# Editing a nanobody against a HicB family antitoxin

The target was a type II toxin-antitoxin system HicB family antitoxin from Enterobacteriaceae: MKHLKYKGYLGTVEPDFENNILHGNLAFIRDLVTFEAETLADLEREFKTSVDLYLQSCVEDGKEPDAPFKGVFNVRLDPELGTGKRSH

The starting binder was this nanobody: QVQLVESGGGVVQPGRSLRLSCAASGFTFSIYAMGWYRQAPGKQRELVASIYRTGRTKNYADSVKGRFTISRDNSKNTMYLQMNSLKPEDTAVYYCAKAGPGMSESDFDYWGQGTQVTVSS

Here is the predicted structure of the unmutated complex.
Amino acid sequence: MKHLKYKGYLGTVEPDFENNILHGNLAFIRDLVTFEAETLADLEREFKTSVDLYLQSCVEDGKEPDAPFKGVFNVRLDPELGTGKRSH
Amino acid sequence: QVQLVESGGGVVQPGRSLRLSCAASGFTFSIYAMGWYRQAPGKQRELVASIYRTGRTKNYADSVKGRFTISRDNSKNTMYLQMNSLKPEDTAVYYCAKAGPGMSESDFDYWGQGTQVTVSS
């Protein structure tokens, strides 16, 4: 499934039939920052707003914002590499 | 400074109700999904219920579905848990915290002291 993208953050997009709404959250970070809307256009707008509010709140709260892939460590294929992101 | 203060616990008989409150301060409450968690003696902390930023999307542990209701009031920085039809297995210390993505348990950066709920016959 494609993610919404904004300022280096990814946003999930899911329908919620139980609550009759579209929703998502910022992907691949520890904080659960959510957004919801009734249309896809509004959902993309709410996603961008949620990223901006999250970044602003981190500054105001004195918190370093989580970045996507935080905690991902090296990908090593061979023993002589210095950086790890060789892949299969 | 971040503070989360739970209240409303007590000792009740099975079948009775309690309403828990969580007062939040020192961070921007309205942008985060929040959750109620509980820990019984000798057990790991577990998610009881979570609620998204706007209060429209809610999730519950199977053991409490139909009995507990989570809600929030962002203008008061407060989250609530209405607990109906209480059972002895609901006995635990209840905590509010920021909810984590894809996990039944929260990241533990910010926890209050909790509020004790004891259901005994």

Residues are numbered sequentially along each chain, not by an antibody scheme. Nothing was measured at the bench: all structures and binding outcomes were computed.

The target site combined an extended stretch, from Arg30 to Glu38, with a helix running from Glu46 to Asp61. The binder's CDR1 loop lay against that helix and paired backbones with target Leu32. CDR2 met target Thr34 and the acidic Glu36, Glu38 and Glu46, while CDR3 reached target Arg30 and Asp31.

Each mutant was made from the running best, initially the starting design, and compared with it.

## Mutant 1

F27G, Y32E, A33Y and A99W gave a far poorer predicted binder, with no reliable pose. Binder Tyr32 had rested against target Asp31 and Tyr54, so glutamate may have traded packing for charge repulsion. Tyrosine might also have crowded the backbone bond between binder Ala33 and target Leu32.

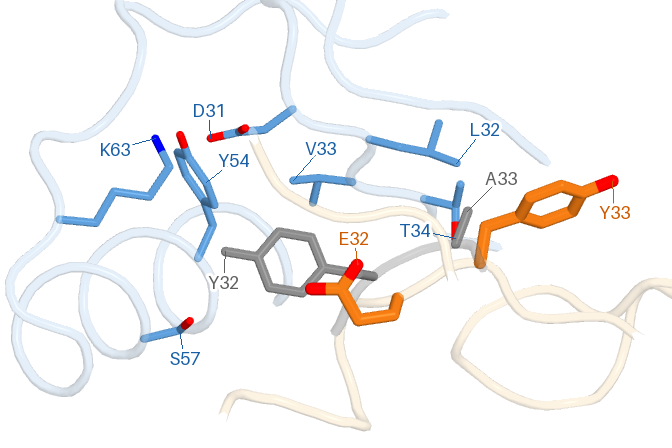
Y32E and A33Y near target Asp31, Leu32 and Tyr54, with old side chains gray, new ones orange and target residues blue. Each close-up shows one of several predicted models, with close polar atoms joined by dashes; some don't hold up in repeat predictions, and the text doesn't count them.

## Mutant 2

A33G with R53Y was expected to hurt. Binder Ala33 had packed against target Leu32, and binder Arg53 had formed a salt bridge with target Glu46. The new arrangement was uncertain, but glycine lacks the methyl group and tyrosine the positive charge that suited those contacts.

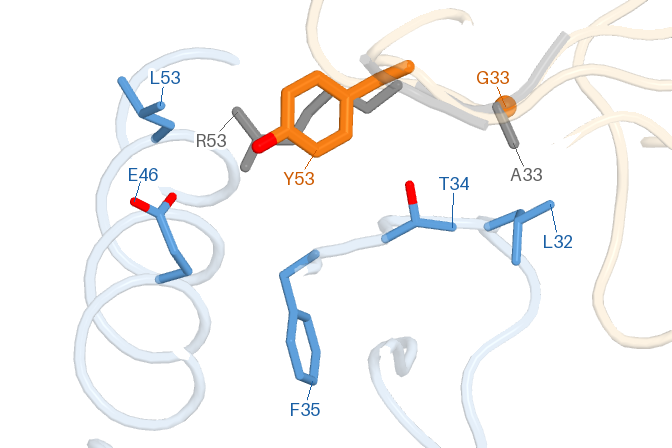
R53Y and A33G beside target Leu32, Thr34 and Glu46.

## Mutant 3

R53Y and K58I produced a poorer predicted binder, which could not be placed reliably. Binder Lys58 had made no consistent target contact, so suspicion fell on losing Arg53 and its attraction to target Glu46.

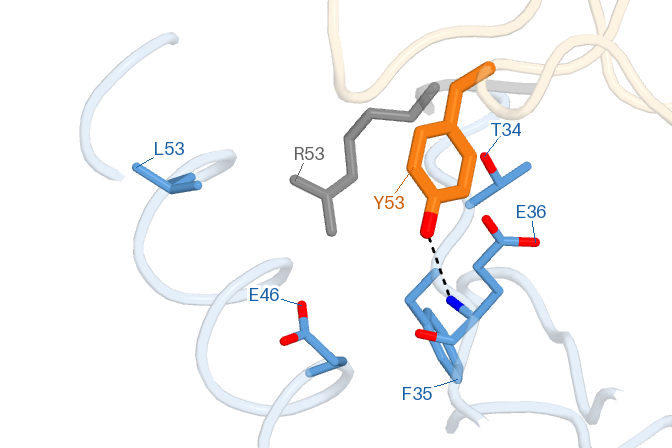
R53Y near target Thr34, Glu36 and Glu46.

## Mutant 4

With Y32D, Y52R, R53E and D107E, the nanobody was expected to be a much weaker binder. No trustworthy pose emerged. Repulsion was plausible, since acids replaced binder Tyr32, next to target Asp31, and binder Arg53, next to target Glu46.

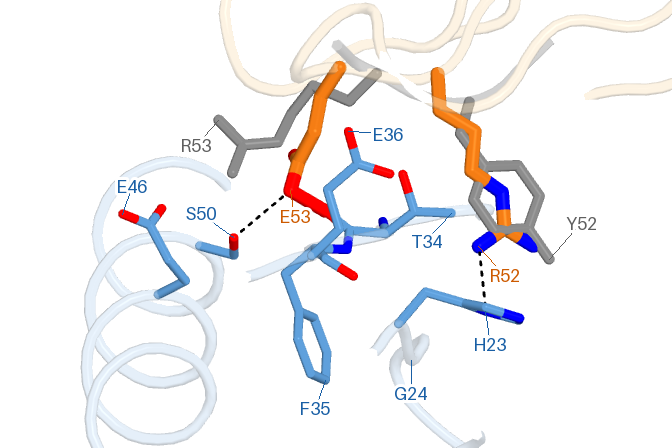
R53E and Y52R among target Thr34, Glu36 and Glu46.

## Mutant 5

F27R plus R53N made a poorer predicted binder of uncertain placement. Binder Phe27 had only grazed target Asp61. At binder position 53, the short, neutral asparagine could offer hydrogen bonds but no salt bridge to target Glu46, a likely cost.

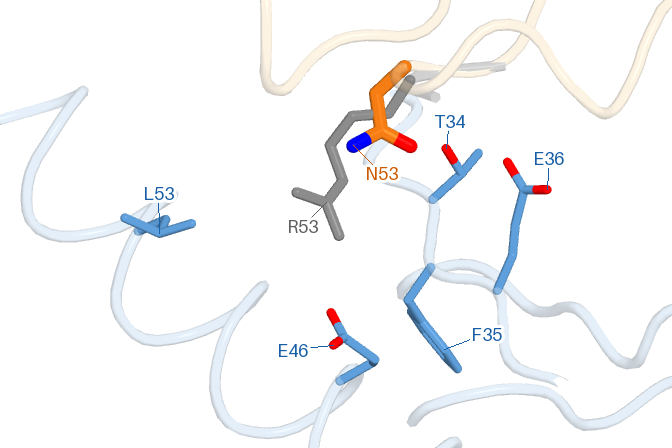
R53N laid onto the earlier design's pose, near target Thr34 and Glu46.

## Mutant 6

Y32S and Y52Q were expected to hurt badly. Binder Tyr32 had leaned on target Asp31 and Tyr54, and binder Tyr52 on target Thr34. Smaller polar side chains probably could not replace those broad rings, although the new contacts remained unresolved.

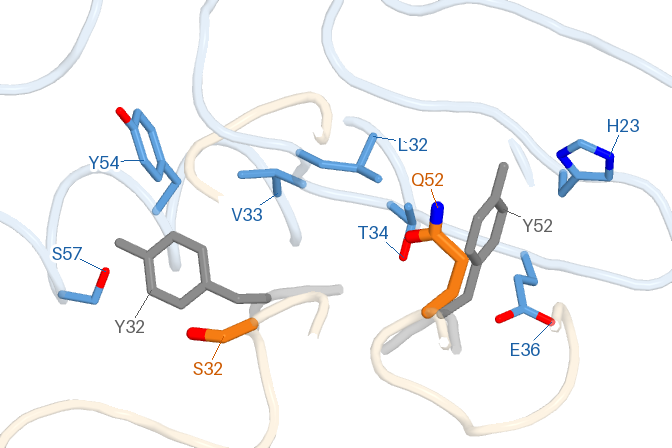
Y32S and Y52Q overlaid on the earlier design's pose, with target Thr34 and Tyr54.

## Mutant 7

The F27T, Y32H mutant was a poorer predicted binder and lacked a dependable pose. Histidine kept a ring at binder position 32, but a smaller, more polar one that may have covered target Tyr54 less well. Losing binder Phe27 could also have reshaped CDR1.

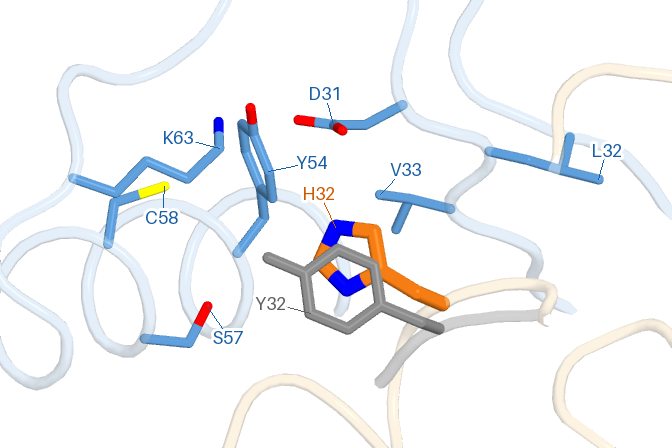
Y32H beside target Asp31, Tyr54 and Ser57.

## Mutant 8

T28S and Y32S yielded a far poorer predicted binder, its geometry unclear. Binder Thr28 had touched target Ser57 and hydrogen-bonded to Asp61. Serine preserved that residue's hydroxyl, making the missing ring at binder position 32 the likelier problem.

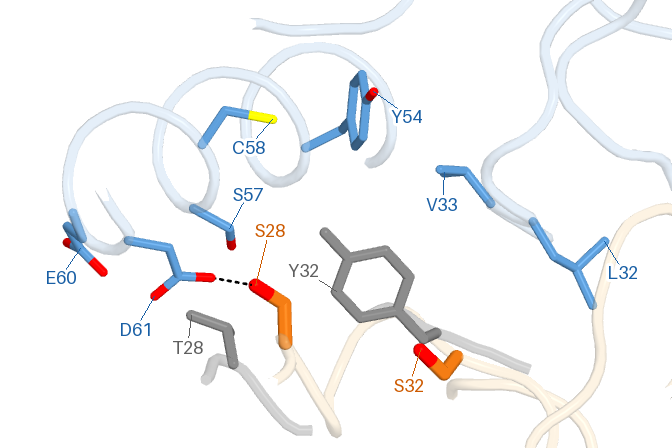
Y32S and T28S near target Tyr54, Ser57 and Asp61.

## Mutant 9

I31V, Y52S, A99L and E105D gave a better predicted binder, and all four entered the running best. The pose shifted. Binder Ile31 had contacted target Tyr54 and Ser57; the smaller valine also reached Val33 and Leu53, suggesting a snugger hydrophobic fit.

Binder position 52 exchanged packing against target Thr34 for a serine hydrogen bond to Glu36, and binder Phe108 settled against target Arg30. Binder Leu99 only brushed target Leu32, as alanine had, and Asp105 made no lasting contact. No single edit could be credited.

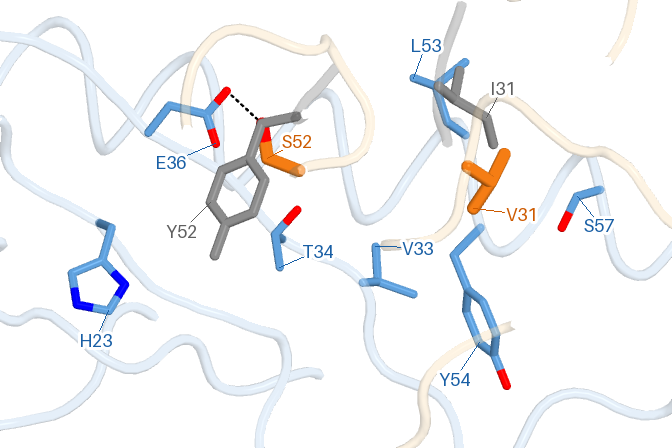
I31V and Y52S with target Val33, Glu36, Leu53 and Tyr54.

## Mutant 10

Y32K, S52Y, D105Y and S106Y were expected to hurt greatly. Binder Tyr32 had by now added packing against target Val33 and a hydrogen bond to Ser57, a combination flexible lysine would struggle to reproduce. Binder Ser52 and its bond to target Glu36 were also removed. No convincing pose showed which mattered more.

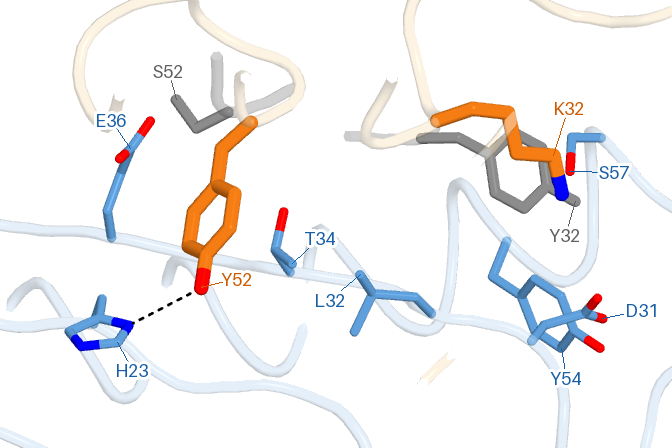
Y32K and S52Y near target Asp31, Glu36 and Tyr54.

## Mutant 11

R53K with G100S made a far poorer predicted binder. Binder Lys53 hydrogen-bonded to target Ser50 and the Thr34 backbone but lost arginine's salt bridge to Glu46, so positive charge alone seemed insufficient. The pose moved, and binder Val31 lost target Val33, Leu53 and Ser57. New contacts, including a hydrogen bond from binder Ser100 to the target Arg30 backbone, apparently did not compensate.

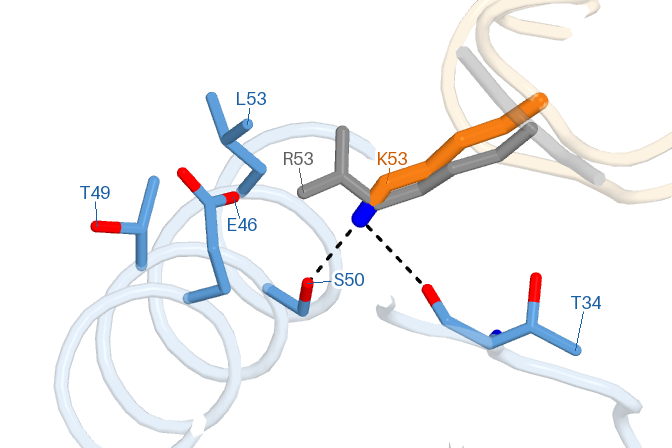
R53K beside target Thr34, Glu46 and Ser50.

## Mutant 12

The V31L, D105H mutant was expected to be a much weaker binder, and its placement was unresolved. Binder Asp105 had no regular partner, whereas Val31 had nestled among target Val33, Leu53, Tyr54 and Ser57. Leucine may have been too long for that space.

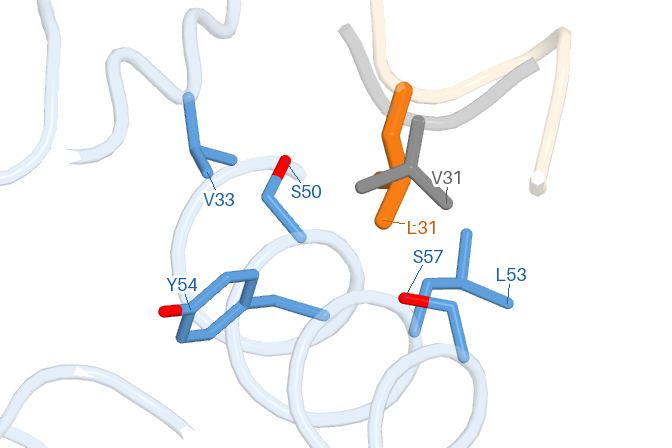
V31L among target Val33, Leu53 and Tyr54.

## Mutant 13

R53Y, T54K, L99W and F108I resulted in a far poorer predicted binder without a credible pose. Binder Arg53, Thr54 and Phe108 had engaged target Glu46, Glu36 and Arg30 respectively, so a salt bridge, a hydrogen bond and aromatic packing were probably disturbed together.

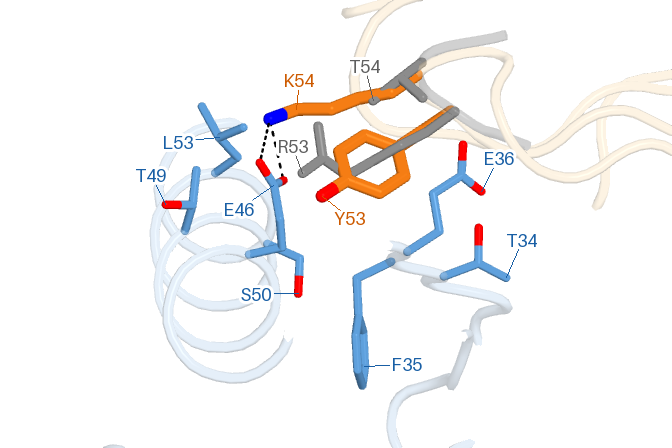
R53Y and T54K near target Thr34, Glu36 and Glu46.

## Mutant 14

Together, V31Q, T54R, T57N and D109W were expected to hurt severely. The new contacts were uncertain. Glutamine brought a long polar group to binder Val31's largely hydrophobic niche, and arginine, despite its complementary charge, may not have fitted where binder Thr54 had bonded to target Glu36.

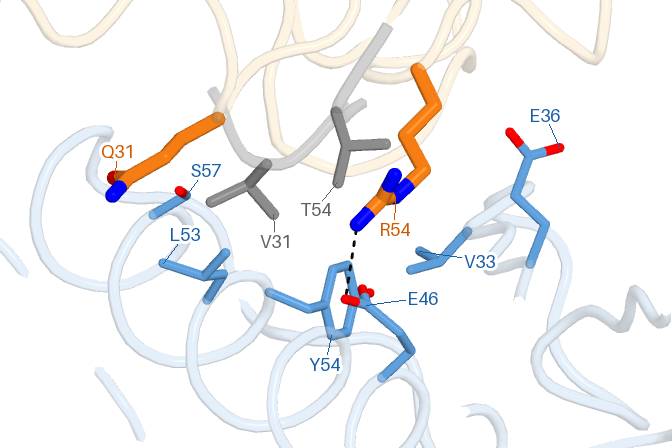
V31Q and T54R with target Val33, Glu36 and Leu53.

## Mutant 15

R56H and P101V gave a far poorer predicted binder. Binder His56 kept arginine's packing against target Glu36. Binder Val101 gained a backbone bond to target Arg30 but lost proline's contact with Asp31, and in the shifted pose binder Val31 left target Ser57. These modest changes did not explain so large a drop; proline's rigidity may have mattered.

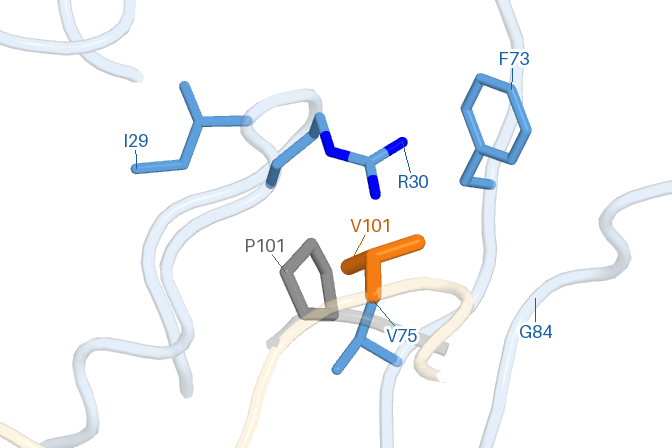
P101V near target Ile29 and Arg30, with the old binder laid onto the new pose.

## Mutant 16

V31I and D105E, both returns to starting residues, were expected to hurt. Binder Ile31 kept target Tyr54 and Ser57 but lost Val33 and Leu53. Elsewhere, binder Phe108 left target Arg30, while binder Arg56 gained target Ile21. Neither acid at binder position 105 held a steady contact, which pointed to valine's fit as the difference.

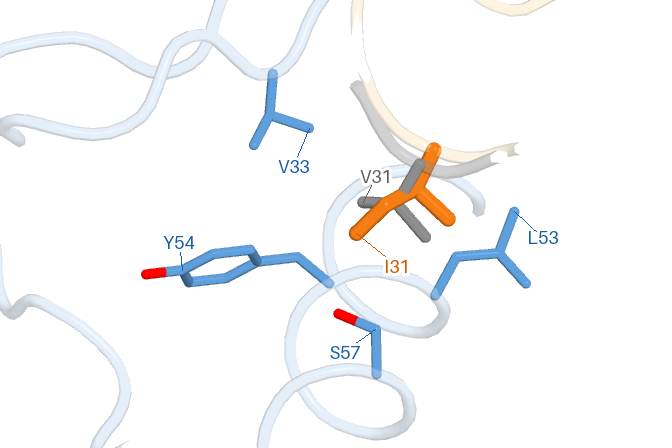
V31I beside target Val33, Leu53, Tyr54 and Ser57.

## Mutant 17

G100S with D109N made a better predicted binder, which became the running best. Binder Gly100 had only skimmed target Arg30 and Leu32, whereas serine hydrogen-bonded to the Arg30 backbone. Target Leu32 also gained a backbone bond with binder Leu99 and packing from binder Pro101, suggesting a better seated CDR3. Binder position 109 lost only a faint touch on target Lys85.

Because G100S was also in mutant 11, R53K now looked the likelier cause of that setback.

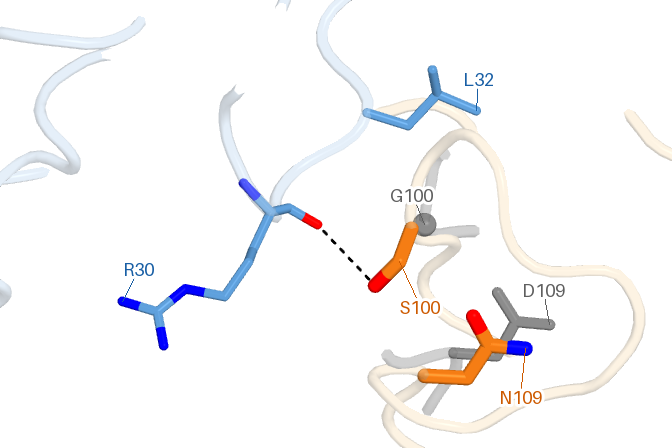
G100S and D109N with target Arg30 and Leu32.

## Mutant 18

With Y32R, R53Y, R56Y and S100D, a much weaker binder was expected, and no clear pose was found. The binder lost both Tyr32's ring and Arg53's charge. Its Asp100 also lacked the hydroxyl with which serine had bonded to the target Arg30 backbone. Any of these could have contributed.

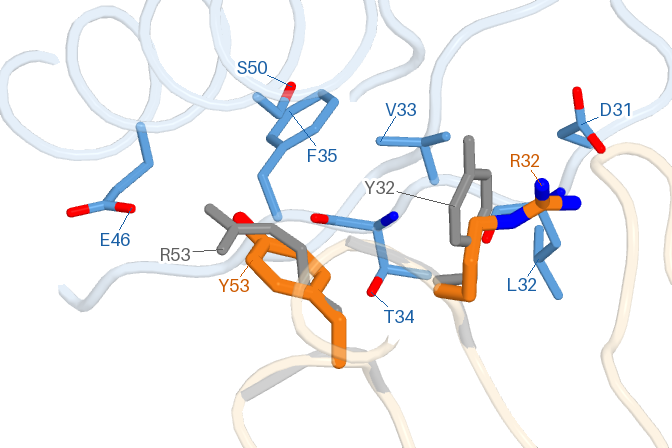
R53Y and Y32R laid onto the earlier design's pose, near target Asp31, Thr34 and Glu46.

## Mutant 19

T57I and M103G were expected to help, and both were kept. Binder Thr57 had made only glancing contacts; isoleucine packed against target Ile21, His23 and Glu36. Its larger nonpolar surface plausibly outweighed the lost hydrogen bond between binder Ser52 and target Glu36. Binder position 103 had no stable contact before or after, though glycine could have acted through loop shape.

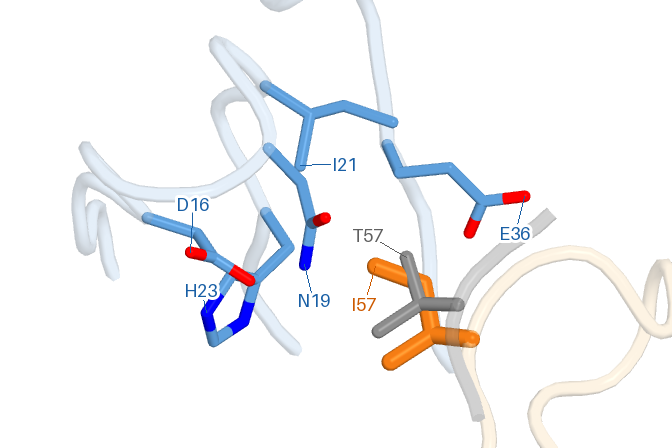
T57I beside target Ile21, His23 and Glu36.

## What the target favored

Mutant 19 was the overall best, a far better predicted binder than the start: QVQLVESGGGVVQPGRSLRLSCAASGFTFSVYAMGWYRQAPGKQRELVASISRTGRIKNYADSVKGRFTISRDNSKNTMYLQMNSLKPEDTAVYYCAKLSPGGSDSDFNYWGQGTQVTVSS

It carried I31V, Y52S, T57I, A99L, G100S, M103G, E105D and D109N.

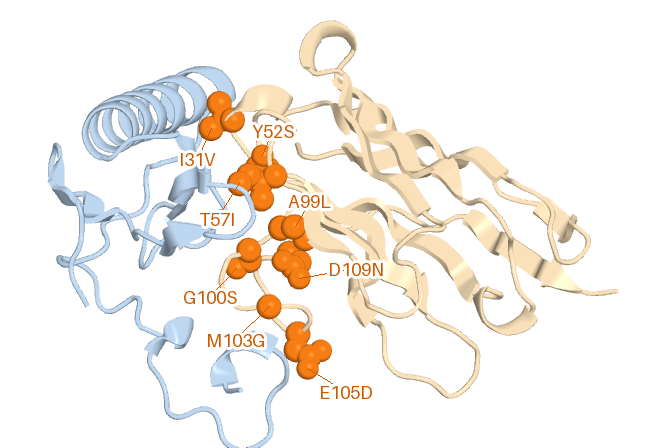
The final complex, with the target pale blue, the binder pale orange and side chains that differ from the start as orange spheres.

In CDR1, the predictions favored a compact valine at position 31 against target Val33 and Leu53, and a tyrosine at 32 covering target Tyr54. Binder Thr28 supplied hydrogen bonds to target Asp61, and the small binder Ala33 paired backbones with target Leu32.

In CDR2, they favored arginine at 53 for target Thr34 and Glu46, and a hydrophobic side chain at 57 for target Ile21 and His23. Binder Thr54 and Arg56 complemented target Glu36 and Glu38. In CDR3, the preferred arrangement bonded Leu99's backbone and Ser100's hydroxyl to the target backbone, with binder Pro101 and Phe108 packing alongside.

The predictions argued against longer side chains at binder position 31, acids facing the target's acids, and replacing binder Tyr32 or Arg53, even with histidine or lysine respectively. Every mutant combined edits, so these preferences for individual positions remained inferences.